# Reading an antibody interface with a DUF2007 domain-containing protein

Our target was a DUF2007 domain-containing protein from Bacteroidota: MEKDWMKAYGFKDMYLAEIAKQVLADRNIPSIILNKQDSSYQTFGEIEIYVHRDNLIRAKALLKEIEH

Our starting binder was an antibody Fv: VH: QVQLVQSGAEVKKPGASVKVSCKGSGYTITGDTIHWVRQAPGQRLEWIGEINASNGNTRYNQKFKGRVTLTVDISASTAYMELSSLRSEDTAVYYCARSRKGKFYFDIWGQGTLVTVSS VL: DVVMTQSPLSLPVTPGEPASISCRSSQSVSPILANLLINWYLQKPGQSPQLLIYGLSKRFSGVPDRFSGSGSGTDFTLKISRVEAEDVGVYYCMQRFQDPFTFGQGTKVEIK

This is the structural model for those sequences.
């Protein structure tokens, strides 16, 4: 992960992360999904979404509106 | 023109299995998600599950857990739905539908496949 | 499961008159998610469903501007400003904000 890219949110399901990515994209916020559940022997991690630090506050605010 | 073309109608007995195909015509299904939706006579549309045509990852409606298997043959540009342990209440028209990458709606639907389950 | 409840279930209309179809979800959805994940489909007699409205209010390509969608929270509405003969069929709302994805019962629109 590039050092200027920060975790904005974590999800339990990949489809929620894909939705979050599109919400950010519609507002011109690039993002990367990191699926920590994709380990071959364990699925304990979250599916995390990362944004550039310049967008972190705005991204967190937008994704906070998404409920589980 | 871009279409999803499904296999023909099937008549099955209870306890049997059915496999319905859904072929991309005029395009390659790679990169799309193929959804399966059924409609029993006089009933609402019911989502069965989805398969990512690039990596084969699936998501199933828990209602069908253990009875449905979704697969894809990328080289044939064809998705498949297999439903096992058929019951009379599985009598329905089965549709495939696509969702393009990054889209959350079904923009193209197959013509439907009638599956009749009767003793 | 999120239950989508449509009303009315049967809607006879006179050509040229407006029609309005209500869809209510059993769980609330945020405005951000509604703008992506609430869709409307039309199933004309003898045909597969076709997409009309996606992301709450956006008309799919080729859909006439007499169709509009709106809503928030649990309440969503499809309106047809002037019904035409080609608009007959069953209209379904659909949600994708919670697994499993679910449809309403359908509203049958027909010419009286």
């Amino acid at each position: 992960m590039e050092k200027d890219w920060m975790k904005a949110y974590g999800f339990k399901d990949m489809y929620l992360a894909e939705i979050a990515k599109q919400v950010l994209a519609d507002r011109n916020i690039p993002s990367i999904i990191l699926n920590k559940q994709d380990s071959s022997y364990q699925t304990f991690g979250e599916i995390e979404i990362y944004v550039h630090r310049d967008n972190l506050i705005r991204a967190k605010a937008l994704l906070k509106e998404i409920e589980h | 023109q871009v279409q999803l073309v499904q296999s023909g109608a099937e008549v099955k007995k209870p306890g049997a299995s059915v496999k319905v195909s859904c072929k991309g015509s005029g395009y390659t299904i790679t990169g799309d998600t193929i959804h399966w939706v059924r409609q029993a006579p006089g009933q609402r549309l019911e989502w069965i599950g989805e398969i990512n045509a690039s990596n084969g990852n699936t998501r199933y409606n828990q209602k069908f857990k253990g009875r449905v298997t979704l697969t894809v043959d990328i080289s044939a540009s064809t998705a498949y739905m297999e439903l096992s342990s058929l019951r009379s209440e599985d009598t329905a028209v089965y549709y495939c539908a696509r969702s393009r990458k990054g889209k959350f709606y079904f923009d193209i639907w197959g013509q439907g496949t009638l599956v009749t389950v009767s003793s | 499961d999120v239950v989508m409840t449509q009303s009315p279930l049967s809607l006879p209309v006179t050509p040229g008159e407006p029609a309005s179809i209500s869809c209510r979800s059993s769980q609330s959805v945020s405005p951000i998610l509604a703008n992506l994940l609430i869709n409307w489909y039309l199933q004309k007699p003898g045909q597969s469903p076709q997409l009309l409205i996606y992301g709450l209010s956006k008309r799919f390509s080729g859909v006439p501007d007499r169709f509009s969608g709106s809503g928030s929270g649990t309440d969503f509405t499809l309106k047809i400003s002037r019904v035409e003969a080609e608009d007959v069929g069953v209209y379904y709302c659909m949600q994708r904000f919670q697994d499993p994805f679910t449809f309403g019962q359908g509203t049958k629109v027909e010419i009286k």

The site was largely helical, with target Y15, I19, Q22 and V23 on one stretch and E65 and I66 on another. Residues are numbered sequentially along each chain, not by an antibody scheme. Every structure and outcome I will describe was computed, and none was measured. Each variant was built on, and compared with, the best design so far, which I will call the working design.

## The loops against the helices

Let us begin with heavy-chain F104->I + light-chain L33->M + light-chain L36->W. F104 lay against target I19 and Q22, L33 rested on target I66, and L36 grazed target I19, Q22, V23 and D26. The complex was predicted to hold together far less tightly than with the working design. No reliable pose emerged, and we could not blame any one edit.

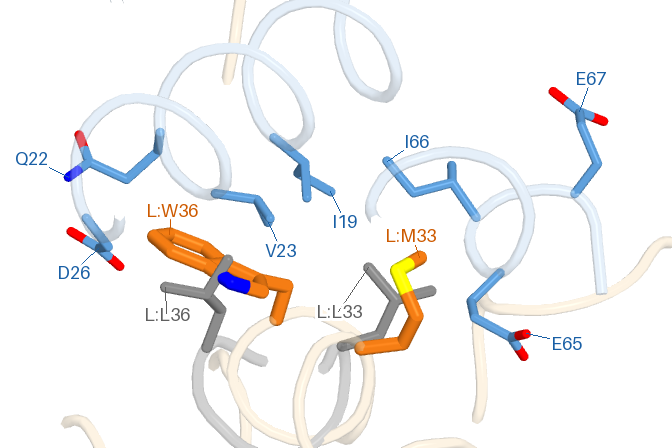
Light-chain L36->W and L33->M are shown near target I19, Q22, V23 and I66, with old side chains gray, new ones orange and target residues blue. Each close-up shows one of several predicted models, with close polar atoms joined by dashes; the text counts only contacts that most of the models share.

Next came light-chain L33->W alone, replacing the leucine on target I66. Its predicted binding was much weaker than that of the working design. The variant could not be placed with confidence, but my inference is that the broad indole ring did not fit a space suited to leucine.

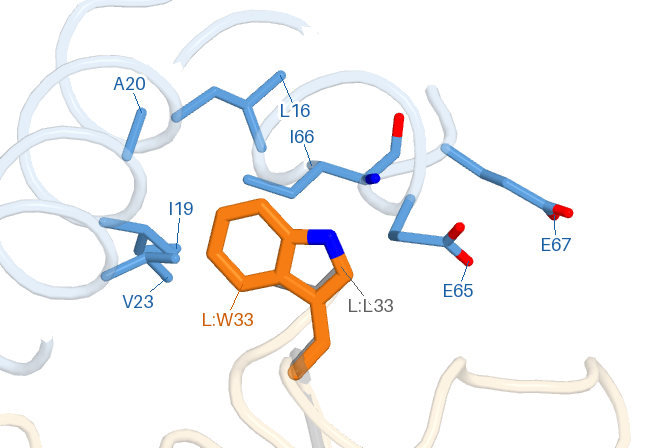
Light-chain L33->W is laid onto the earlier design's pose, near target I19, V23 and I66.

Now take light-chain I32->M + L33->F + R96->F. I32 sat against target V23 and E65, L33 met target I66, and R96 brushed target Y15 and I19. Versus the working design, this was predicted to be by far the weaker binder. Its placement was uncertain. A ring at light-chain 33 may again have been costly, though the other edits could have contributed.

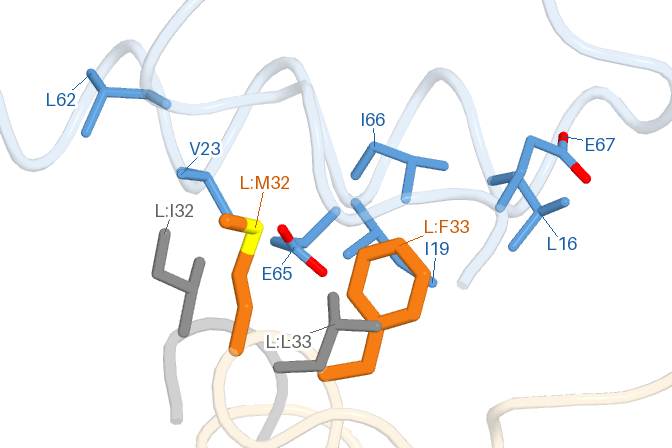
Light-chain I32->M and L33->F appear with target V23, L62, E65 and I66.

Light-chain L37->F changed a leucine that leaned on target I19. It left the modelled hold on the target much looser. With no dependable pose, I can only suggest that a flat ring fitted that branched isoleucine less well than leucine had.

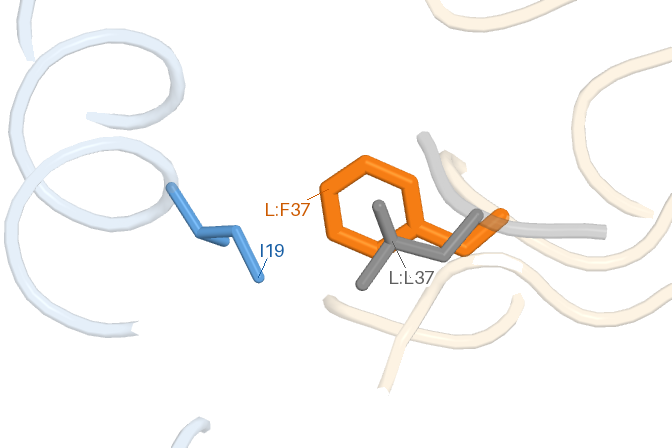
Light-chain L37->F is shown beside target I19.

Consider heavy-chain F104->V + light-chain S30->E + light-chain L37->Q. F104 covered target I19 and Q22, L37 shared I19, and S30 hydrogen-bonded to the backbone of target E65. The computed effect on binding was strongly unfavorable, and the geometry was unresolved. Less hydrophobic cover for I19 was one possible cause, and a negative charge near E65 was another.

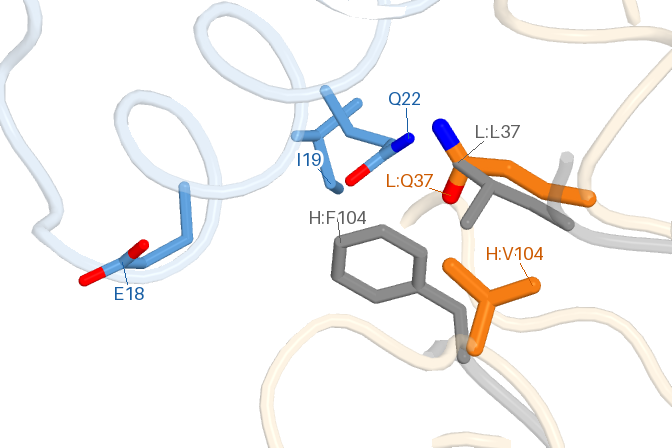
Heavy-chain F104->V and light-chain L37->Q are overlaid on the earlier design's pose, with target E18, I19 and Q22.

Heavy-chain F104->Y added just a hydroxyl to the ring on target I19 and Q22. With that swapped in, the antibody ended up a weaker predicted binder. No trustworthy pose showed why, but partly burying a hydroxyl without a good partner is costly, and that may have happened here.

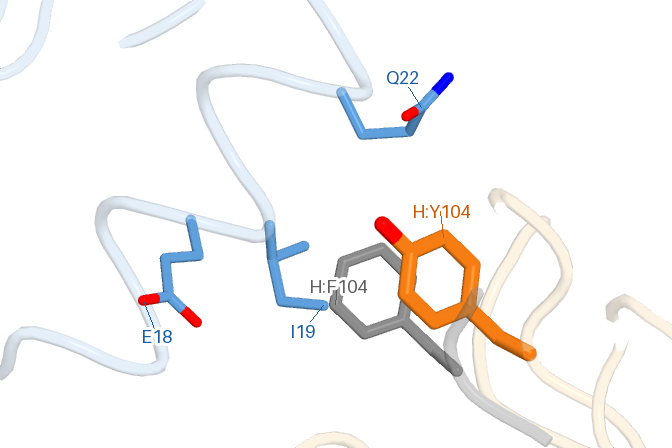
Heavy-chain F104->Y appears with target E18, I19 and Q22.

Then came heavy-chain R59->I + heavy-chain G102->Q + light-chain I32->V. R59 lay on target Y15, G102 skimmed target Q22, and I32 met target V23 and E65. The modelled complex was far less tight than the working design's, with no clear arrangement. Valine may have been too short to preserve the packing, but that edit was never isolated.

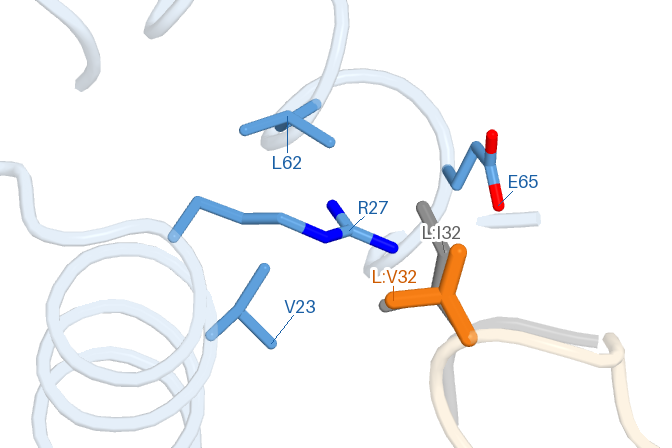
Light-chain I32->V is shown among target V23, R27, L62 and E65.

Light-chain S30->F replaced the serine bonded to the backbone of target E65. Binding was computed to be much weaker than for the working design. Although no pose could be trusted, phenylalanine's side chain cannot make that hydrogen bond, so the position may have preferred a polar donor.

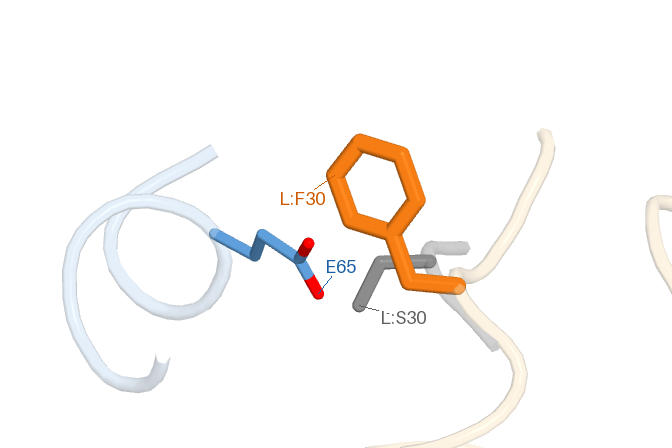
Light-chain S30->F is shown beside target E65.

## The CDR3 loops, near target Y15 and Q22

Light-chain F97->T removed a ring that made only glancing contact with target Y15. Against the working design, this variant was expected to be the weaker binder. It gave no convincing pose, and so faint a contact hardly explained the loss. Perhaps the ring helped support its own loop.

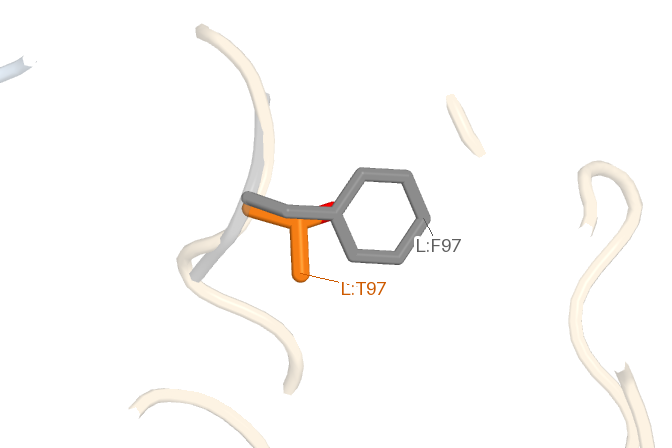
Light-chain F97->T is shown with no target residue close enough to be drawn.

Light-chain D99->F changed an aspartate that lay against target Y15 and hydrogen-bonded to it through the backbone. The edit left the predicted hold tighter, and this variant became the working design. F99 rested on Y15 without that bond, and the surrounding contacts shifted. Heavy-chain F104 now reached Y15, light-chain R96 bonded to it through both backbone and side chain, and heavy-chain R59 stopped packing against it. Aromatic neighbors plausibly suited the tyrosine ring better than a carboxylate had.

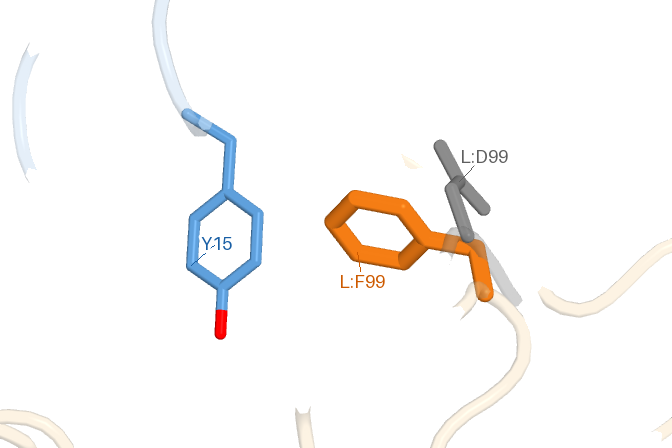
Light-chain D99->F appears next to target Y15.

On that background, heavy-chain G102->S gave a side chain to a glycine that skimmed target Q22. The prediction was essentially no effect, and we kept the glycine. Serine also only skimmed Q22, which suggested room for a small side chain but little for it to do.

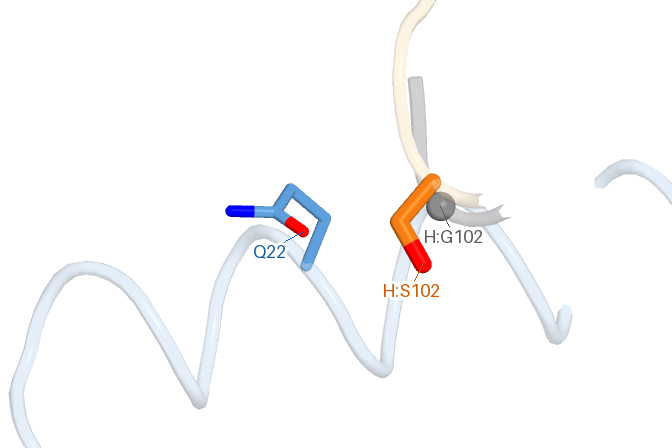
Heavy-chain G102->S is shown beside target Q22.

Now consider heavy-chain N57->D + heavy-chain R100->E + light-chain R96->M. Neither heavy-chain residue touched the target consistently, while R96 hydrogen-bonded to target Y15. With these swapped in, the antibody ended up a stronger predicted binder, and all three edits entered the working design. M96 kept the backbone bond and lost the side-chain bond, while D57 and E100 made no lasting contact. The contacts therefore did not explain the gain. Each edit made the binder more negative, so electrostatics may have mattered, but none could be credited individually.

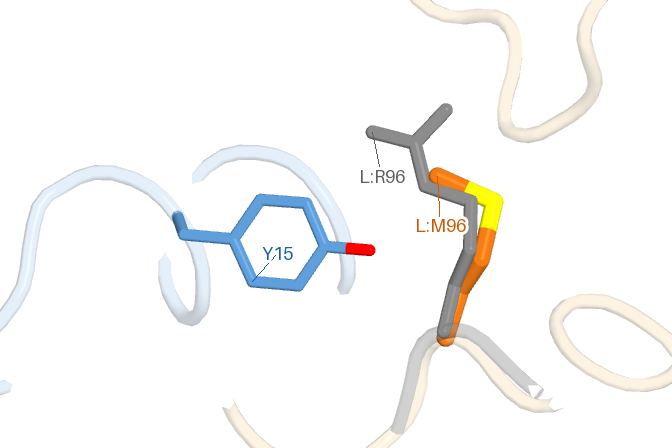
Light-chain R96->M appears with target Y15.

## CDR-L1 and CDR-H3 along the helical face

In heavy-chain G31->N + light-chain L36->F + light-chain L56->A, only L36 had a regular partner, as it now lay against target Q22. This complex was predicted to be far less tight than the working design's. F36 spread over target Q22, V23 and D26, while the other two positions still lacked a partner. Notice that wider contact did not guarantee a better result. The ring may have crowded the helix, or the other edits may have disturbed their loops.

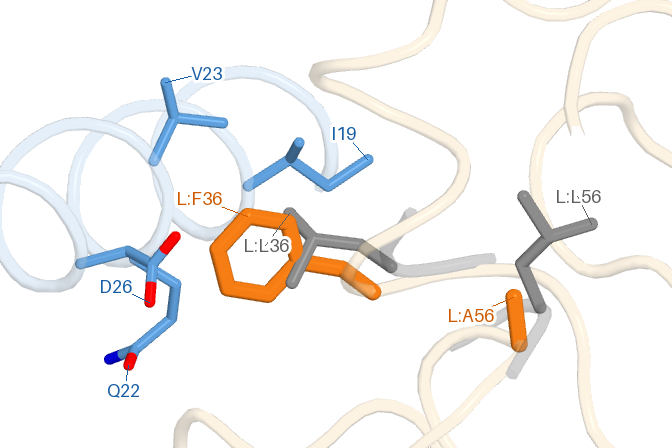
Light-chain L36->F and L56->A are shown with target I19, Q22, V23 and D26.

Heavy-chain F104->R replaced a ring that by now spanned target Y15, E18, I19 and Q22. Its computed binding was much weaker than that of the working design. Arginine retained only I19, and light-chain L36 came off Q22. Heavy-chain R59 switched its salt bridge from target D13 to E18, and light-chain S30 bonded to the backbone of target I66. Those polar contacts apparently could not repay the loss of a nonpolar ring at the center of the site.

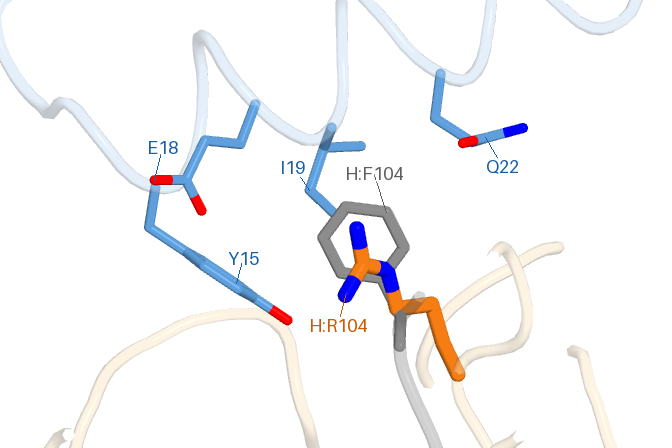
Heavy-chain F104->R appears among target Y15, E18, I19 and Q22.

Next was heavy-chain F104->Y + light-chain L36->I + light-chain L37->G. F104 spanned that same patch, L36 met target Q22, and L37 met target I19. Versus the working design, this was much the weaker binder in the prediction. Y104 lost target E18, I36 shifted to target I19 and V23, and G37 made no persistent contact. Heavy-chain R59 and light-chain S30 rearranged as in the previous variant, and light-chain I32 reached target I66. Tyrosine had already been unfavorable alone, and removing the leucine from I19 probably added to the cost.

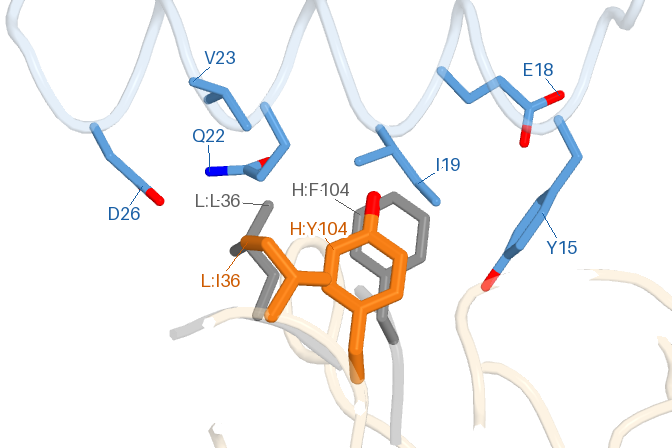
Heavy-chain F104->Y and light-chain L36->I are shown with target Y15, E18, I19, Q22 and V23.

Light-chain S30->R changed a serine that, in the working design, only brushed target E65. It left the modelled hold about as it was, so serine stayed. Arginine lay against target H68 and hydrogen-bonded to its backbone. Those contacts may have just offset the cost of ordering a long, flexible side chain.

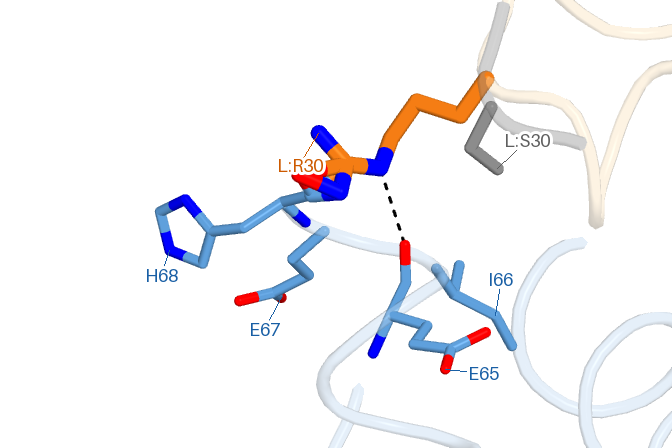
Light-chain S30->R appears with target E65, I66, E67 and H68.

Take heavy-chain E100->Q + light-chain A34->R + light-chain L36->F. E100 and A34 had no stable target contact, and L36 rested on target Q22. The predicted effect was strongly unfavorable. F36 touched target I19, Q22 and V23, while Q100 and R34 gained no firm contact. Both variants carrying F36 had now fared poorly, which cast suspicion on the ring, although the shift toward positive charge could also have mattered here.

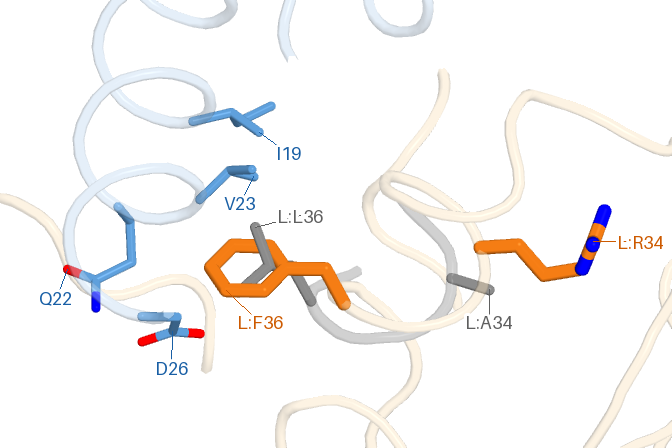
Light-chain L36->F and A34->R are shown near target I19, Q22, V23 and D26.

Light-chain L33->Y + L36->Y + F99->L altered the residues on target I66, Q22 and Y15, respectively. With these swapped in, the antibody ended up a far weaker predicted binder, and its position on the target was unsettled. The tyrosines may have crowded the helices, while leucine may have covered Y15 less well.

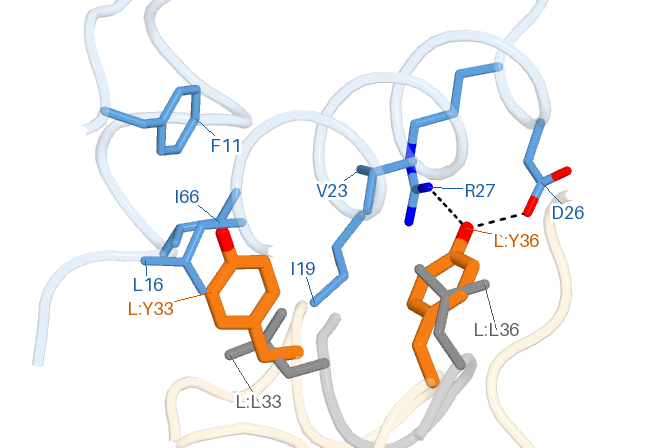
Light-chain L36->Y and L33->Y appear with target I19, V23, D26 and I66.

## The interface as a whole

The best design overall carried heavy-chain N57->D + heavy-chain R100->E + light-chain R96->M + light-chain D99->F. It was predicted to bind far better than the start, with moderate confidence in the modelled interface.

Its sequence was: VH: QVQLVQSGAEVKKPGASVKVSCKGSGYTITGDTIHWVRQAPGQRLEWIGEINASNGDTRYNQKFKGRVTLTVDISASTAYMELSSLRSEDTAVYYCARSEKGKFYFDIWGQGTLVTVSS VL: DVVMTQSPLSLPVTPGEPASISCRSSQSVSPILANLLINWYLQKPGQSPQLLIYGLSKRFSGVPDRFSGSGSGTDFTLKISRVEAEDVGVYYCMQMFQFPFTFGQGTKVEIK

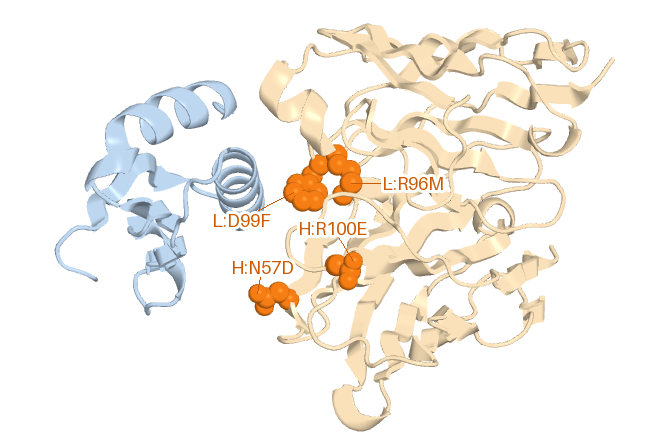
The whole final complex is shown with the target pale blue, the binder pale orange and the side chains that differ from the start as orange spheres.

So what did this target want? Around target Y15, the predictions favored aromatic company: phenylalanines at light-chain 99 and 101 and at heavy-chain 104, along with a backbone hydrogen bond from light-chain 96. F99 was the only gain traced to a single edit, while F101 was never varied. Heavy-chain F104 also covered target E18, I19 and Q22, and neither tyrosine nor arginine could stand in for it.

Along the helices, the predictions favored medium-sized aliphatic side chains: light-chain I32 on target V23 and E65, L33 on target I66, L36 on target Q22, and L37 on target I19. Polar residues belonged at the margins, where heavy-chain R59 formed a salt bridge with target D13 and light-chain 30 accepted serine or arginine. A more negative binder may also have helped, though that rested on combined edits.

The things to avoid, by these predictions, were a polar group at heavy-chain 104, threonine in place of the ring at light-chain 97, and aromatic rings at light-chain 30, 33 and 37, and possibly at 36, which was never changed alone.